# Mutating a nanobody against a STAS domain-containing protein

The target is a STAS domain-containing protein from Crossiella, or possibly one domain of it: MNSATPQDHTPTAAGAAPMTVTVVSHPEGVVLTLVGEVDMLTTPDLRKTLKEVLSTEPPVIVLDLTEVDFFGSSGLAALAETHQQAGRTDLRVVTTSAAVLRPLHVTALDRLIGVFPTVTAALEAPV

The starting binder is a 118-residue nanobody: QVQLQESGGGLVQAGGSLRLSCAASGTSFWFTVMGWYRQAPGKERELVAGIFDEVQPVYADSVKSRFTISRDNAKNTVYLQMNSLKPEDTAVYYCAALDFNPGGTAYWGQGTQVTVSS

Co-folded model of the target and the binder:
């Protein structure tokens, strides 16, 4: 299933950093690729997209954060919510950046959600 | 100078209940991420239950349906109700308030021992 829903993000008067989400279907699961910053202003679009993808009940969702420059508490909340609602879907995160890894480690969300260095590794890991 | 004070730990028989409290002092701010963590001897610290601002609480699978996290904003206090306790719940329980904004930091309590005897 292909769902291409990159949102056209218009900057607000408050100067919110844009974020894009690209969705690509693979035989193993669905890959969401994020570029930009994940904060209170951009997270609503991410959460909506995650819910839409989760509703298709894929075996795996890979959230590729390789190009994410900032990942704050709202992003952590979105991961926690998706994990809680995942049912049989396995949520996985791709990142090598300290900016993303440290919040995941400090909250211990990395003990609940698999973290991988590449999309290939995340797609090939057993369910 | 935020300080977190846990209380309510102790020795309890398997099947029993305890309620942990975590009072925050030194600030009137709400933290977007607050939670309870535990560390058993020889193991890494793990998330037990977390309150993330805009979502329902998150629980570790091992404590789902037995533990309930709640927050009293008027008292700046977070609680962990622990029911149907098992020996594997034995650990030091830490309260945490986490602020990931630029310049922010994580605050941890000193921990309270929970010991569940069989």
């Amino acid at each position: 299933m292909n769902s291409a829903t990159p949102q056209d993000h218009t900057p607000t008067a408050a100067g919110a950093a844009p974020m894009t989400v690209t969705v690509v279907s693979h035989p193993e699961g669905v890959v969401l690729t994020l570029v930009g910053e994940v904060d209170m202003l951009t997270t609503p679009d991410l959460r909506k997209t995650l819910k839409e993808v989760l509703s298709t009940e894929p075996p795996v969702i890979v959230l590729d954060l390789t190009e994410v420059d900032f990942f704050g508490s709202s992003g952590l909340a979105a991961l926690a919510e998706t994990h809680q609602q995942a049912g049989r879907t396995d949520l996985r995160v791709v990142t090598t950046s300290a900016a993303v890894l440290r919040p995941l480690h400090v909250t211990a969300l990395d003990r609940l959600i698999g973290v991988f260095p590449t999309v290939t590794a995340a797609l090939e890991a057993p369910v | 100078q935020v300080q977190l004070q846990e209380s309510g730990g102790g020795l309890v028989q398997a099947g029993g209940s305890l309620r942990l409290s975590c009072a925050a002092s030194g600030t009137s701010f709400w933290f977007t991420v607050m939670g309870w963590y535990r560390q058993a001897p020889g193991k890494e610290r793990e998330l037990v239950a977390g309150i993330f601002d805009e979502v329902q609480p998150v629980y570790a699978d091992s404590v789902k349906s037995r533990f309930t996290i709640s927050r009293d904003n008027a008292k700046n206090t977070v609680y962990l109700q622990m029911n149907s306790l098992k020996p594997e719940d034995t650990a030091v329980y830490y309260c945490a308030a986490l602020d990931f904004n630029p310049g922010g930091t994580a605050y941890w309590g000193q921990g309270t021992q929970v010991t569940v005897s069989s």

The site is a largely helical face of the target. It combines nonpolar residues (Leu76, Ala77, Ala80, Pro103, Val106, Leu109, Leu112) with polar and charged ones (Arg47, Ser73, Glu81, His83, Gln84, Arg102, Thr107, Arg111), next to loop residues Phe70 to Gly72 and Ala108. Numbering is sequential along each chain, without any antibody scheme, and mutations always refer to the binder.

All structures and binding effects here are model predictions, so experiments might show something different. The starting design, which has no reliable pose on the target, is the best design so far. Each candidate is built from, and compared with, whichever design holds that place.

1. The candidate with F52T, F100W and P102M shows a predicted affinity loss. It trades an aromatic ring in CDR2 for a small polar group, enlarges one in CDR3 and removes a rigid proline. Neither design has a dependable pose, so contacts cannot explain the result.

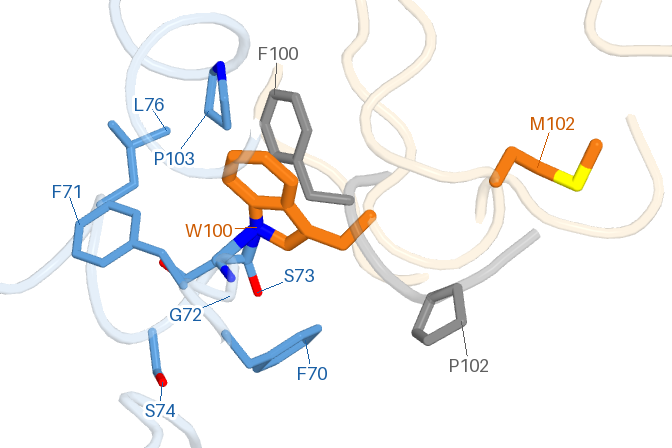
F100W and P102M near target Phe70 to Ser74, Leu76 and Pro103, with old side chains gray, new ones orange and target residues blue. Here and below, any dashes link polar atoms that lie close in one sampled model; only those that persist from model to model count as bonds in the text.

2. If the binder carries F52L alone, it is predicted to bind less strongly. Leucine keeps this CDR2 position nonpolar but is smaller and lacks a flat ring. That hints at a preference for phenylalanine, although the pose remains uncertain.

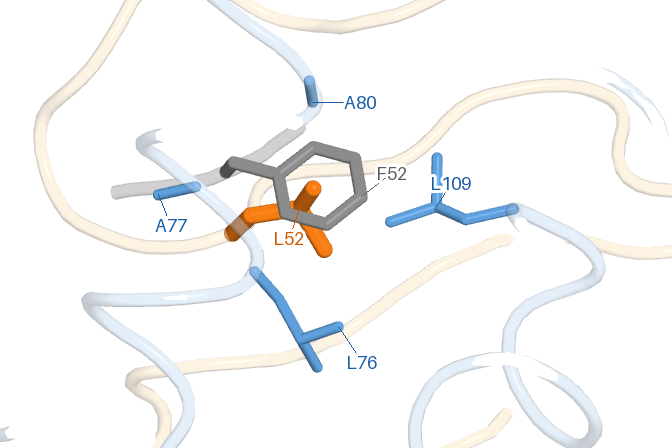
F52L with target Leu76, Ala77, Ala80 and Leu109.

3. Y59R is predicted to be unfavorable for binding. A flexible, positive side chain replaces a CDR2 aromatic, again with no trustworthy pose to show why it matters.

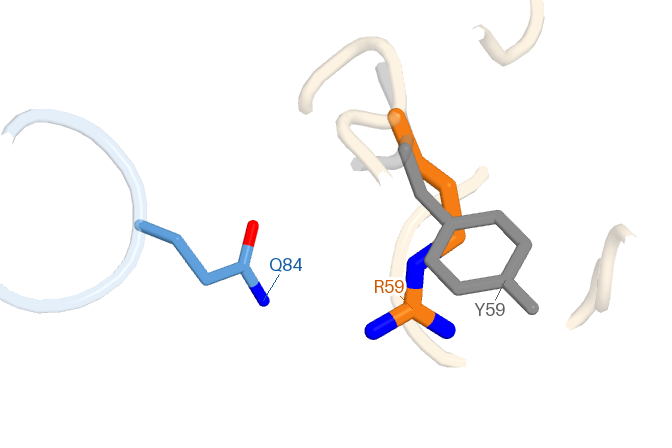
Y59R with target Gln84.

4. Combining F52W and V55K gives a predicted affinity loss. CDR2 gains a larger ring and a positive charge, but the binder's placement is still unresolved and neither mutation can be singled out. The starting design stays in place.

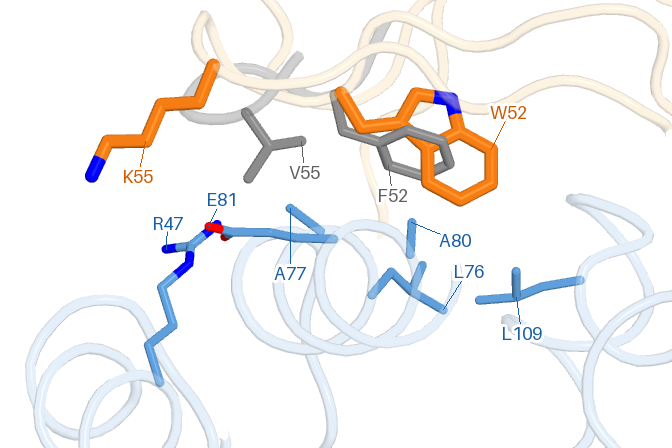
F52W and V55K with target Arg47, Leu76, Ala77, Ala80, Glu81 and Leu109.

5. With P57T and N101D, the binder is expected to bind more strongly. A credible pose now appears, yet binder Thr57 in CDR2 only grazes target Gln84, and Asp101 in CDR3 makes no lasting contact. The benefit may be indirect, perhaps from freeing the backbone of proline's constraint or from the added negative charge. Both mutations are carried forward.

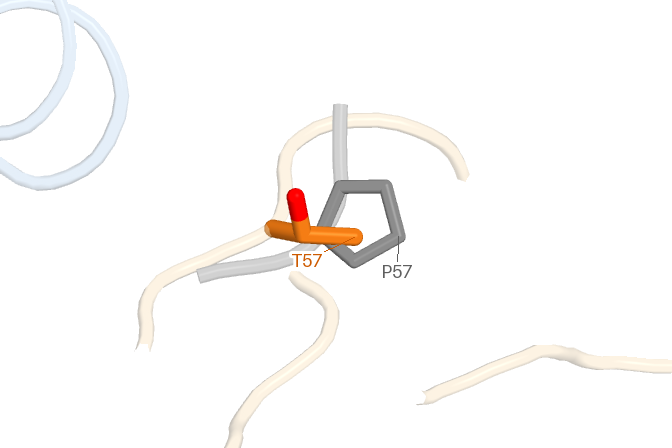
P57T, with no target residue near enough to be drawn.

6. Together, F52G, T57I and T105V are predicted to be strongly unfavorable. Beforehand, binder Phe52 rests on target Leu76, Ala77, Ala80 and Leu109, while Thr57 and Thr105 only brush target Gln84 and Arg102, respectively. Afterward, there is no reliable pose. Stripping the ring from that nonpolar patch is the likeliest cause, though it is not tested separately.

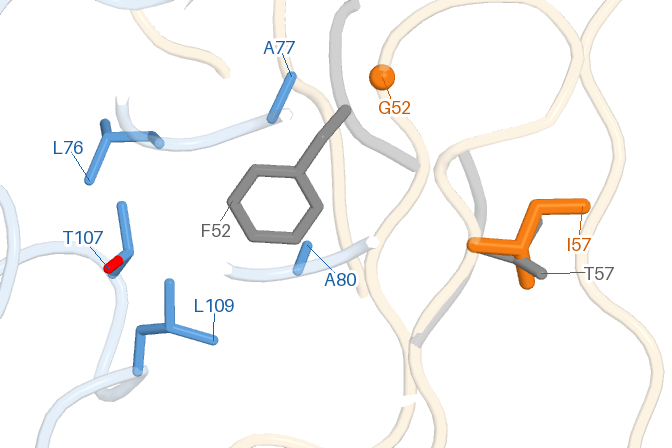
F52G and T57I, laid onto the earlier design's pose, with target Leu76, Ala77, Ala80, Thr107 and Leu109.

7. The candidate with D53P, Q56V and F100I has roughly unchanged predicted affinity. Binder Pro53 gives up aspartate's salt bridge to target Arg47, and Val56 lies against target Ala77 and Glu81 instead of Ala80 and Glu81. Binder Ile100 keeps target Leu76 and Pro103, exchanging Val106 and Thr107 for Ser73. Binder Phe52 also leaves target Leu109, and Gly103 loses a backbone hydrogen bond to target Arg102. Gains may be offsetting these losses, but the candidate is not kept.

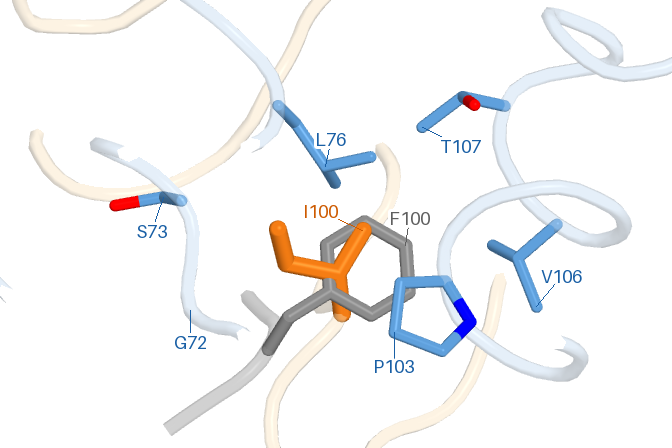
F100I with target Gly72, Ser73, Leu76, Pro103, Val106 and Thr107.

8. If the binder takes F52L, Y59T and G104E, it is predicted to bind less strongly. The mutations disturb binder Phe52 on its nonpolar patch, Tyr59's light touch on target Gln84 and Leu112, and Gly104's backbone hydrogen bond to target Arg102. The pose becomes uncertain. The result agrees with the earlier loss from F52L alone, though all three may contribute.

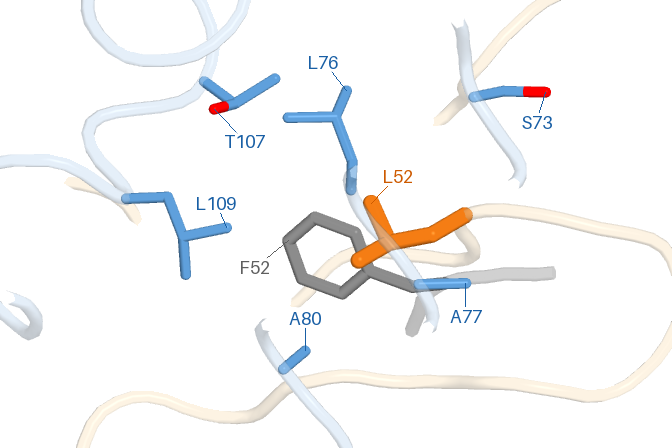
F52L with target Ser73, Leu76, Ala77, Ala80, Thr107 and Leu109.

9. Pairing F52Q with G104N is predicted to be strongly unfavorable. A polar amide replaces the ring that covered target Leu76, Ala77, Ala80 and Leu109, and asparagine replaces the glycine bonded to target Arg102. No dependable pose remains. That patch offers an amide few hydrogen-bond partners, which plausibly accounts for part of the loss.

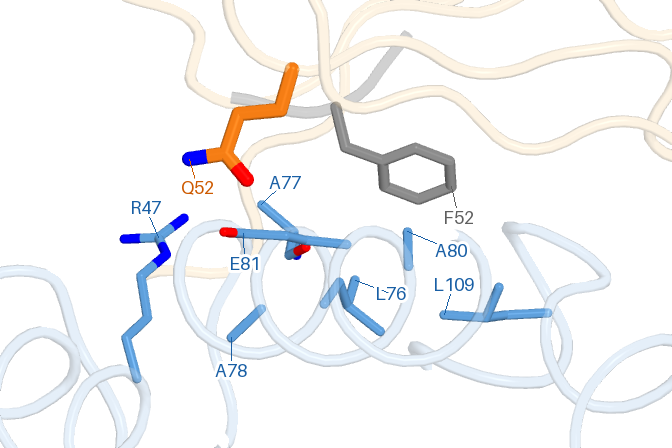
F52Q with target Arg47, Leu76, Ala77, Ala78, Ala80, Glu81 and Leu109.

10. L98F brings a large predicted affinity gain. Both side chains at this CDR3 position sit on target Val106 and Thr107, but the broad, rigid ring probably covers them more fully. Binder Val58 also picks up target His83 and Leu112, suggesting that the whole interface seats better. This single mutation earns the credit and is carried forward.

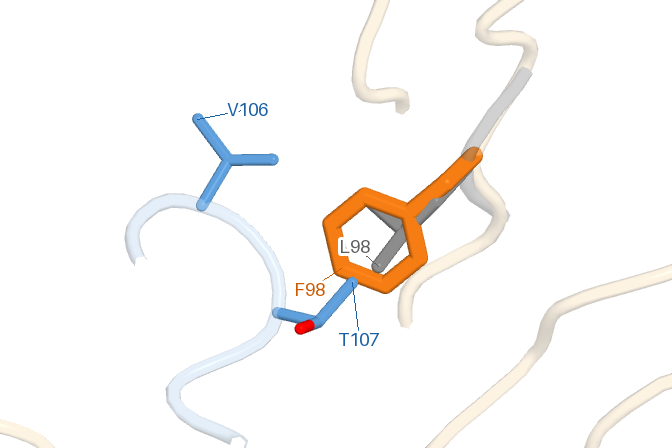
L98F with target Val106 and Thr107.

11. With V33D and F100I, the binder is expected to bind more strongly. In CDR1, Val33 merely leaned on target Ser73, whereas Asp33 also hydrogen bonds to it, a natural pairing of carboxylate and hydroxyl. Binder Ile100 holds target Leu76 and Pro103 and reaches Gly72, releasing Val106 and Thr107. Binder Gln56 and Val58 gain target Ala80, while Asp53 slips off Ala77. The hydrogen bond is an appealing explanation, but neither mutation is isolated. Both are kept.

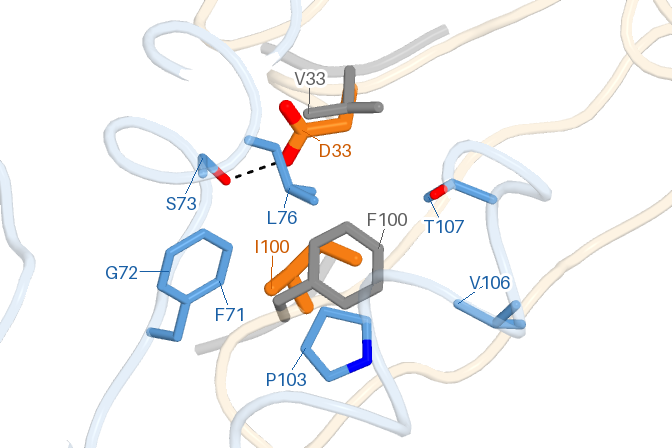
F100I and V33D with target Phe71, Gly72, Ser73, Leu76, Pro103, Val106 and Thr107.

12. The set V58M, G103I and G104I is predicted to be unfavorable. Binder Met58 keeps target Ala80 and Leu109 and swaps Gln84 for His83 and Leu112. Binder Ile103 loses glycine's faint contact with target Arg102 and Pro103, while Ile104 trades the backbone hydrogen bond for packing against target Arg102, Pro103 and Val106. Framework Leu47 also parts from target Ala108. Two bulky residues in place of adjacent glycines may strain CDR3 enough to outweigh the added packing.

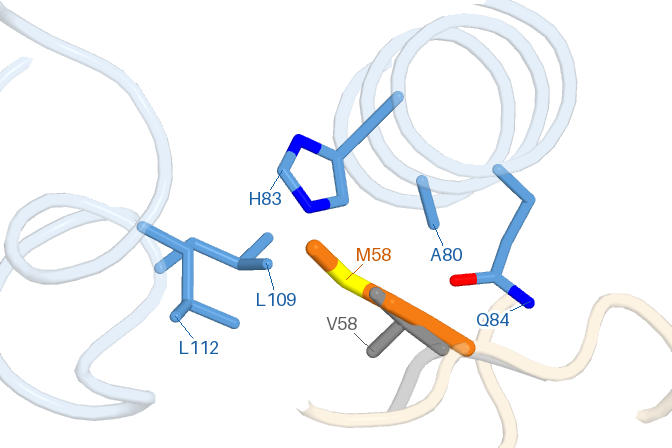
V58M with target Ala80, His83, Gln84, Leu109 and Leu112.

13. The candidate with Q56V, V58I and G104P shows a predicted affinity gain. Binder Val56 retains target Ala80 and Glu81 but drops Ala77, and Ile58 adds His83 and Leu112 to valine's Ala80, Gln84 and Leu109. Binder Pro104 exchanges the backbone hydrogen bond for packing on target Arg102, Pro103 and Val106. Isoleucine reached those same residues, so proline may help by also stiffening the loop, though the accompanying mutations differ. Elsewhere, binder Thr32 loses a hydrogen bond to target Ser73, Asp33 stops packing on it, and Ile100 shifts onto it from Pro103. All three mutations go forward.

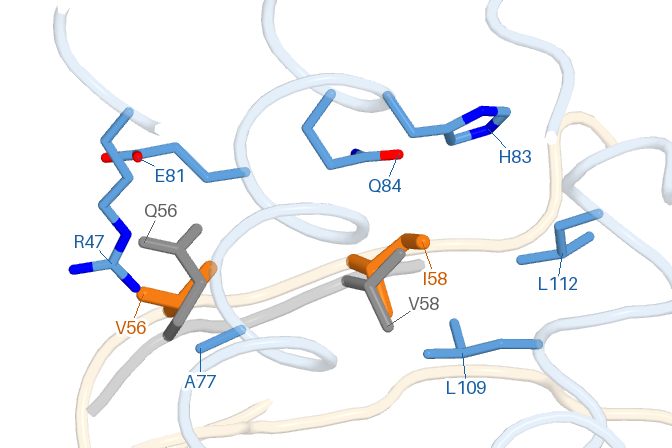
V58I and Q56V with target Arg47, Ala77, Glu81, His83, Gln84, Leu109 and Leu112.

14. If the binder receives W30S, D53A and V55D, it is predicted to bind more strongly. Binder positions 30 and 55 make no steady contact before or after. Binder Asp53 only skimmed target Arg47 and Ala77, and Ala53 skims Ser73 and Ala77. The clearest change is next door, where binder Glu54 forms a salt bridge with target Arg47, perhaps because the neighboring carboxylate no longer competes. Binder Ile100 returns from target Ser73 to Pro103, and Phe52 loses a contact with Thr107. This becomes the best design so far.

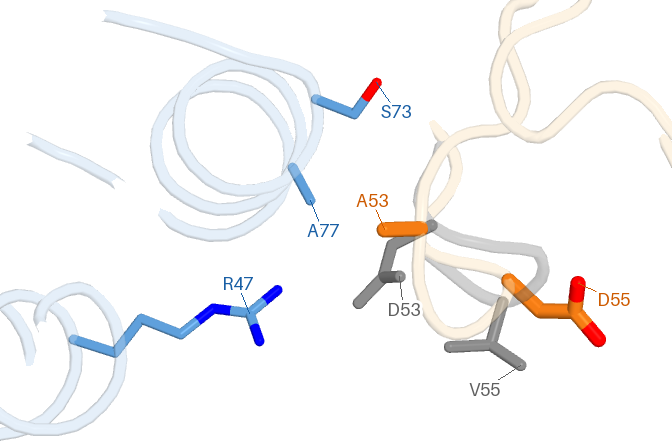
D53A and V55D with target Arg47, Ser73 and Ala77.

15. I58V is predicted to be about neutral for binding. The shorter side chain keeps target Gln84 and Leu112 but lets go of Ala80, His83 and Leu109. Those extra contacts apparently add little, so the gain in candidate 13 may owe more to its other mutations. Ile58 stays.

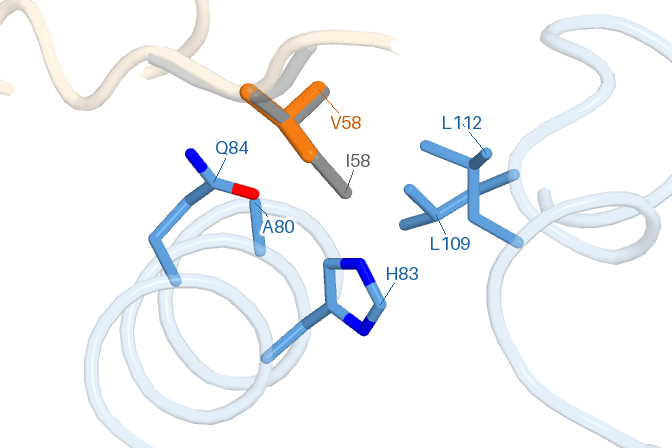
I58V with target Ala80, His83, Gln84, Leu109 and Leu112.

16. F98M gives a predicted affinity loss. Methionine still touches target Val106 and Thr107, and binder Phe52 even regains Thr107. Since leucine and methionine both trail phenylalanine with the same partners, the ring's shape and rigidity probably matter more than simply making contact. Phe98 stays.

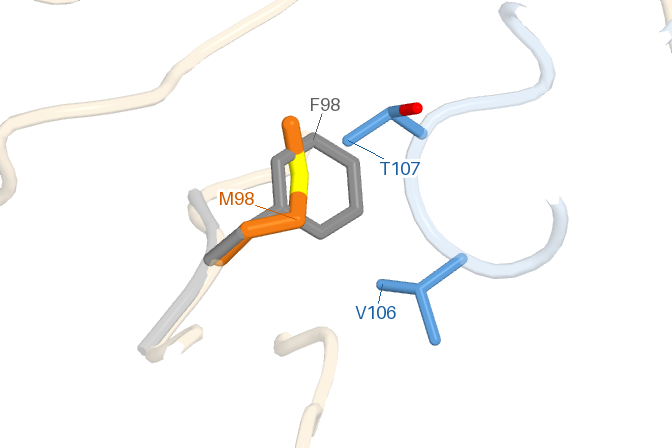
F98M with target Val106 and Thr107.

The best design overall is candidate 14, which carries W30S, V33D, D53A, V55D, Q56V, P57T, V58I, L98F, F100I, N101D and G104P. It has a confidently modelled interface and is predicted to bind far better than the start.

Its sequence is: QVQLQESGGGLVQAGGSLRLSCAASGTSFSFTDMGWYRQAPGKERELVAGIFAEDVTIYADSVKSRFTISRDNAKNTVYLQMNSLKPEDTAVYYCAAFDIDPGPTAYWGQGTQVTVSS

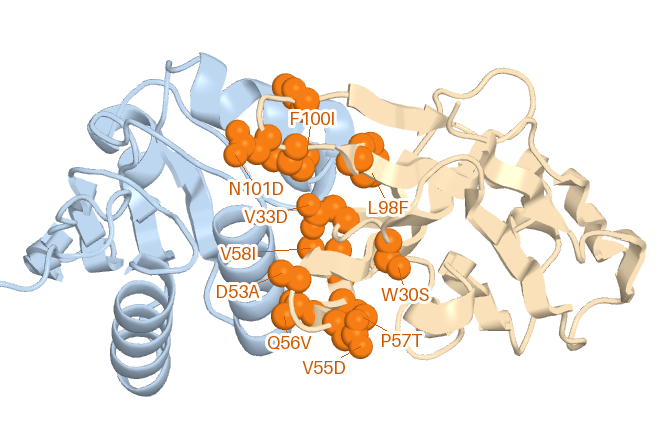
The final complex, with the target pale blue, the binder pale orange and side chains that differ from the start as orange spheres.

For this target, the predictions favor a nonpolar core built on two phenylalanines. Binder Phe98 covers target Val106 and Thr107 and has the clearest support from single mutations. Binder Phe52 covers target Leu76, Ala77, Ala80 and Leu109, and every candidate replacing it fares worse, although most carry other mutations too.

Around that core, the predictions favor compact nonpolar side chains. These are valine at binder position 56 against target Ala77, Ala80 and Glu81, isoleucine or valine at 58 near Gln84 and Leu112, isoleucine at 100 on Gly72, Leu76 and Pro103, and proline at 104 on Arg102, Pro103 and Val106. Most of these enter in groups, so their individual worth is less certain.

At the rim, the favored design uses acidic residues: binder Asp33 hydrogen bonds to target Ser73, Glu54 pairs with Arg47, and framework Glu44 pairs with Arg111, while Asp101 rests against Phe70. The framework contributes further, with binder Tyr37 packing on target Thr107 and hydrogen bonding to its backbone, and Leu47 lying against Ala108 and Leu112.

The predictions argue against small or polar residues at binder position 52, flexible nonaromatic ones at 98 and, more tentatively, bulky residues at both 103 and 104.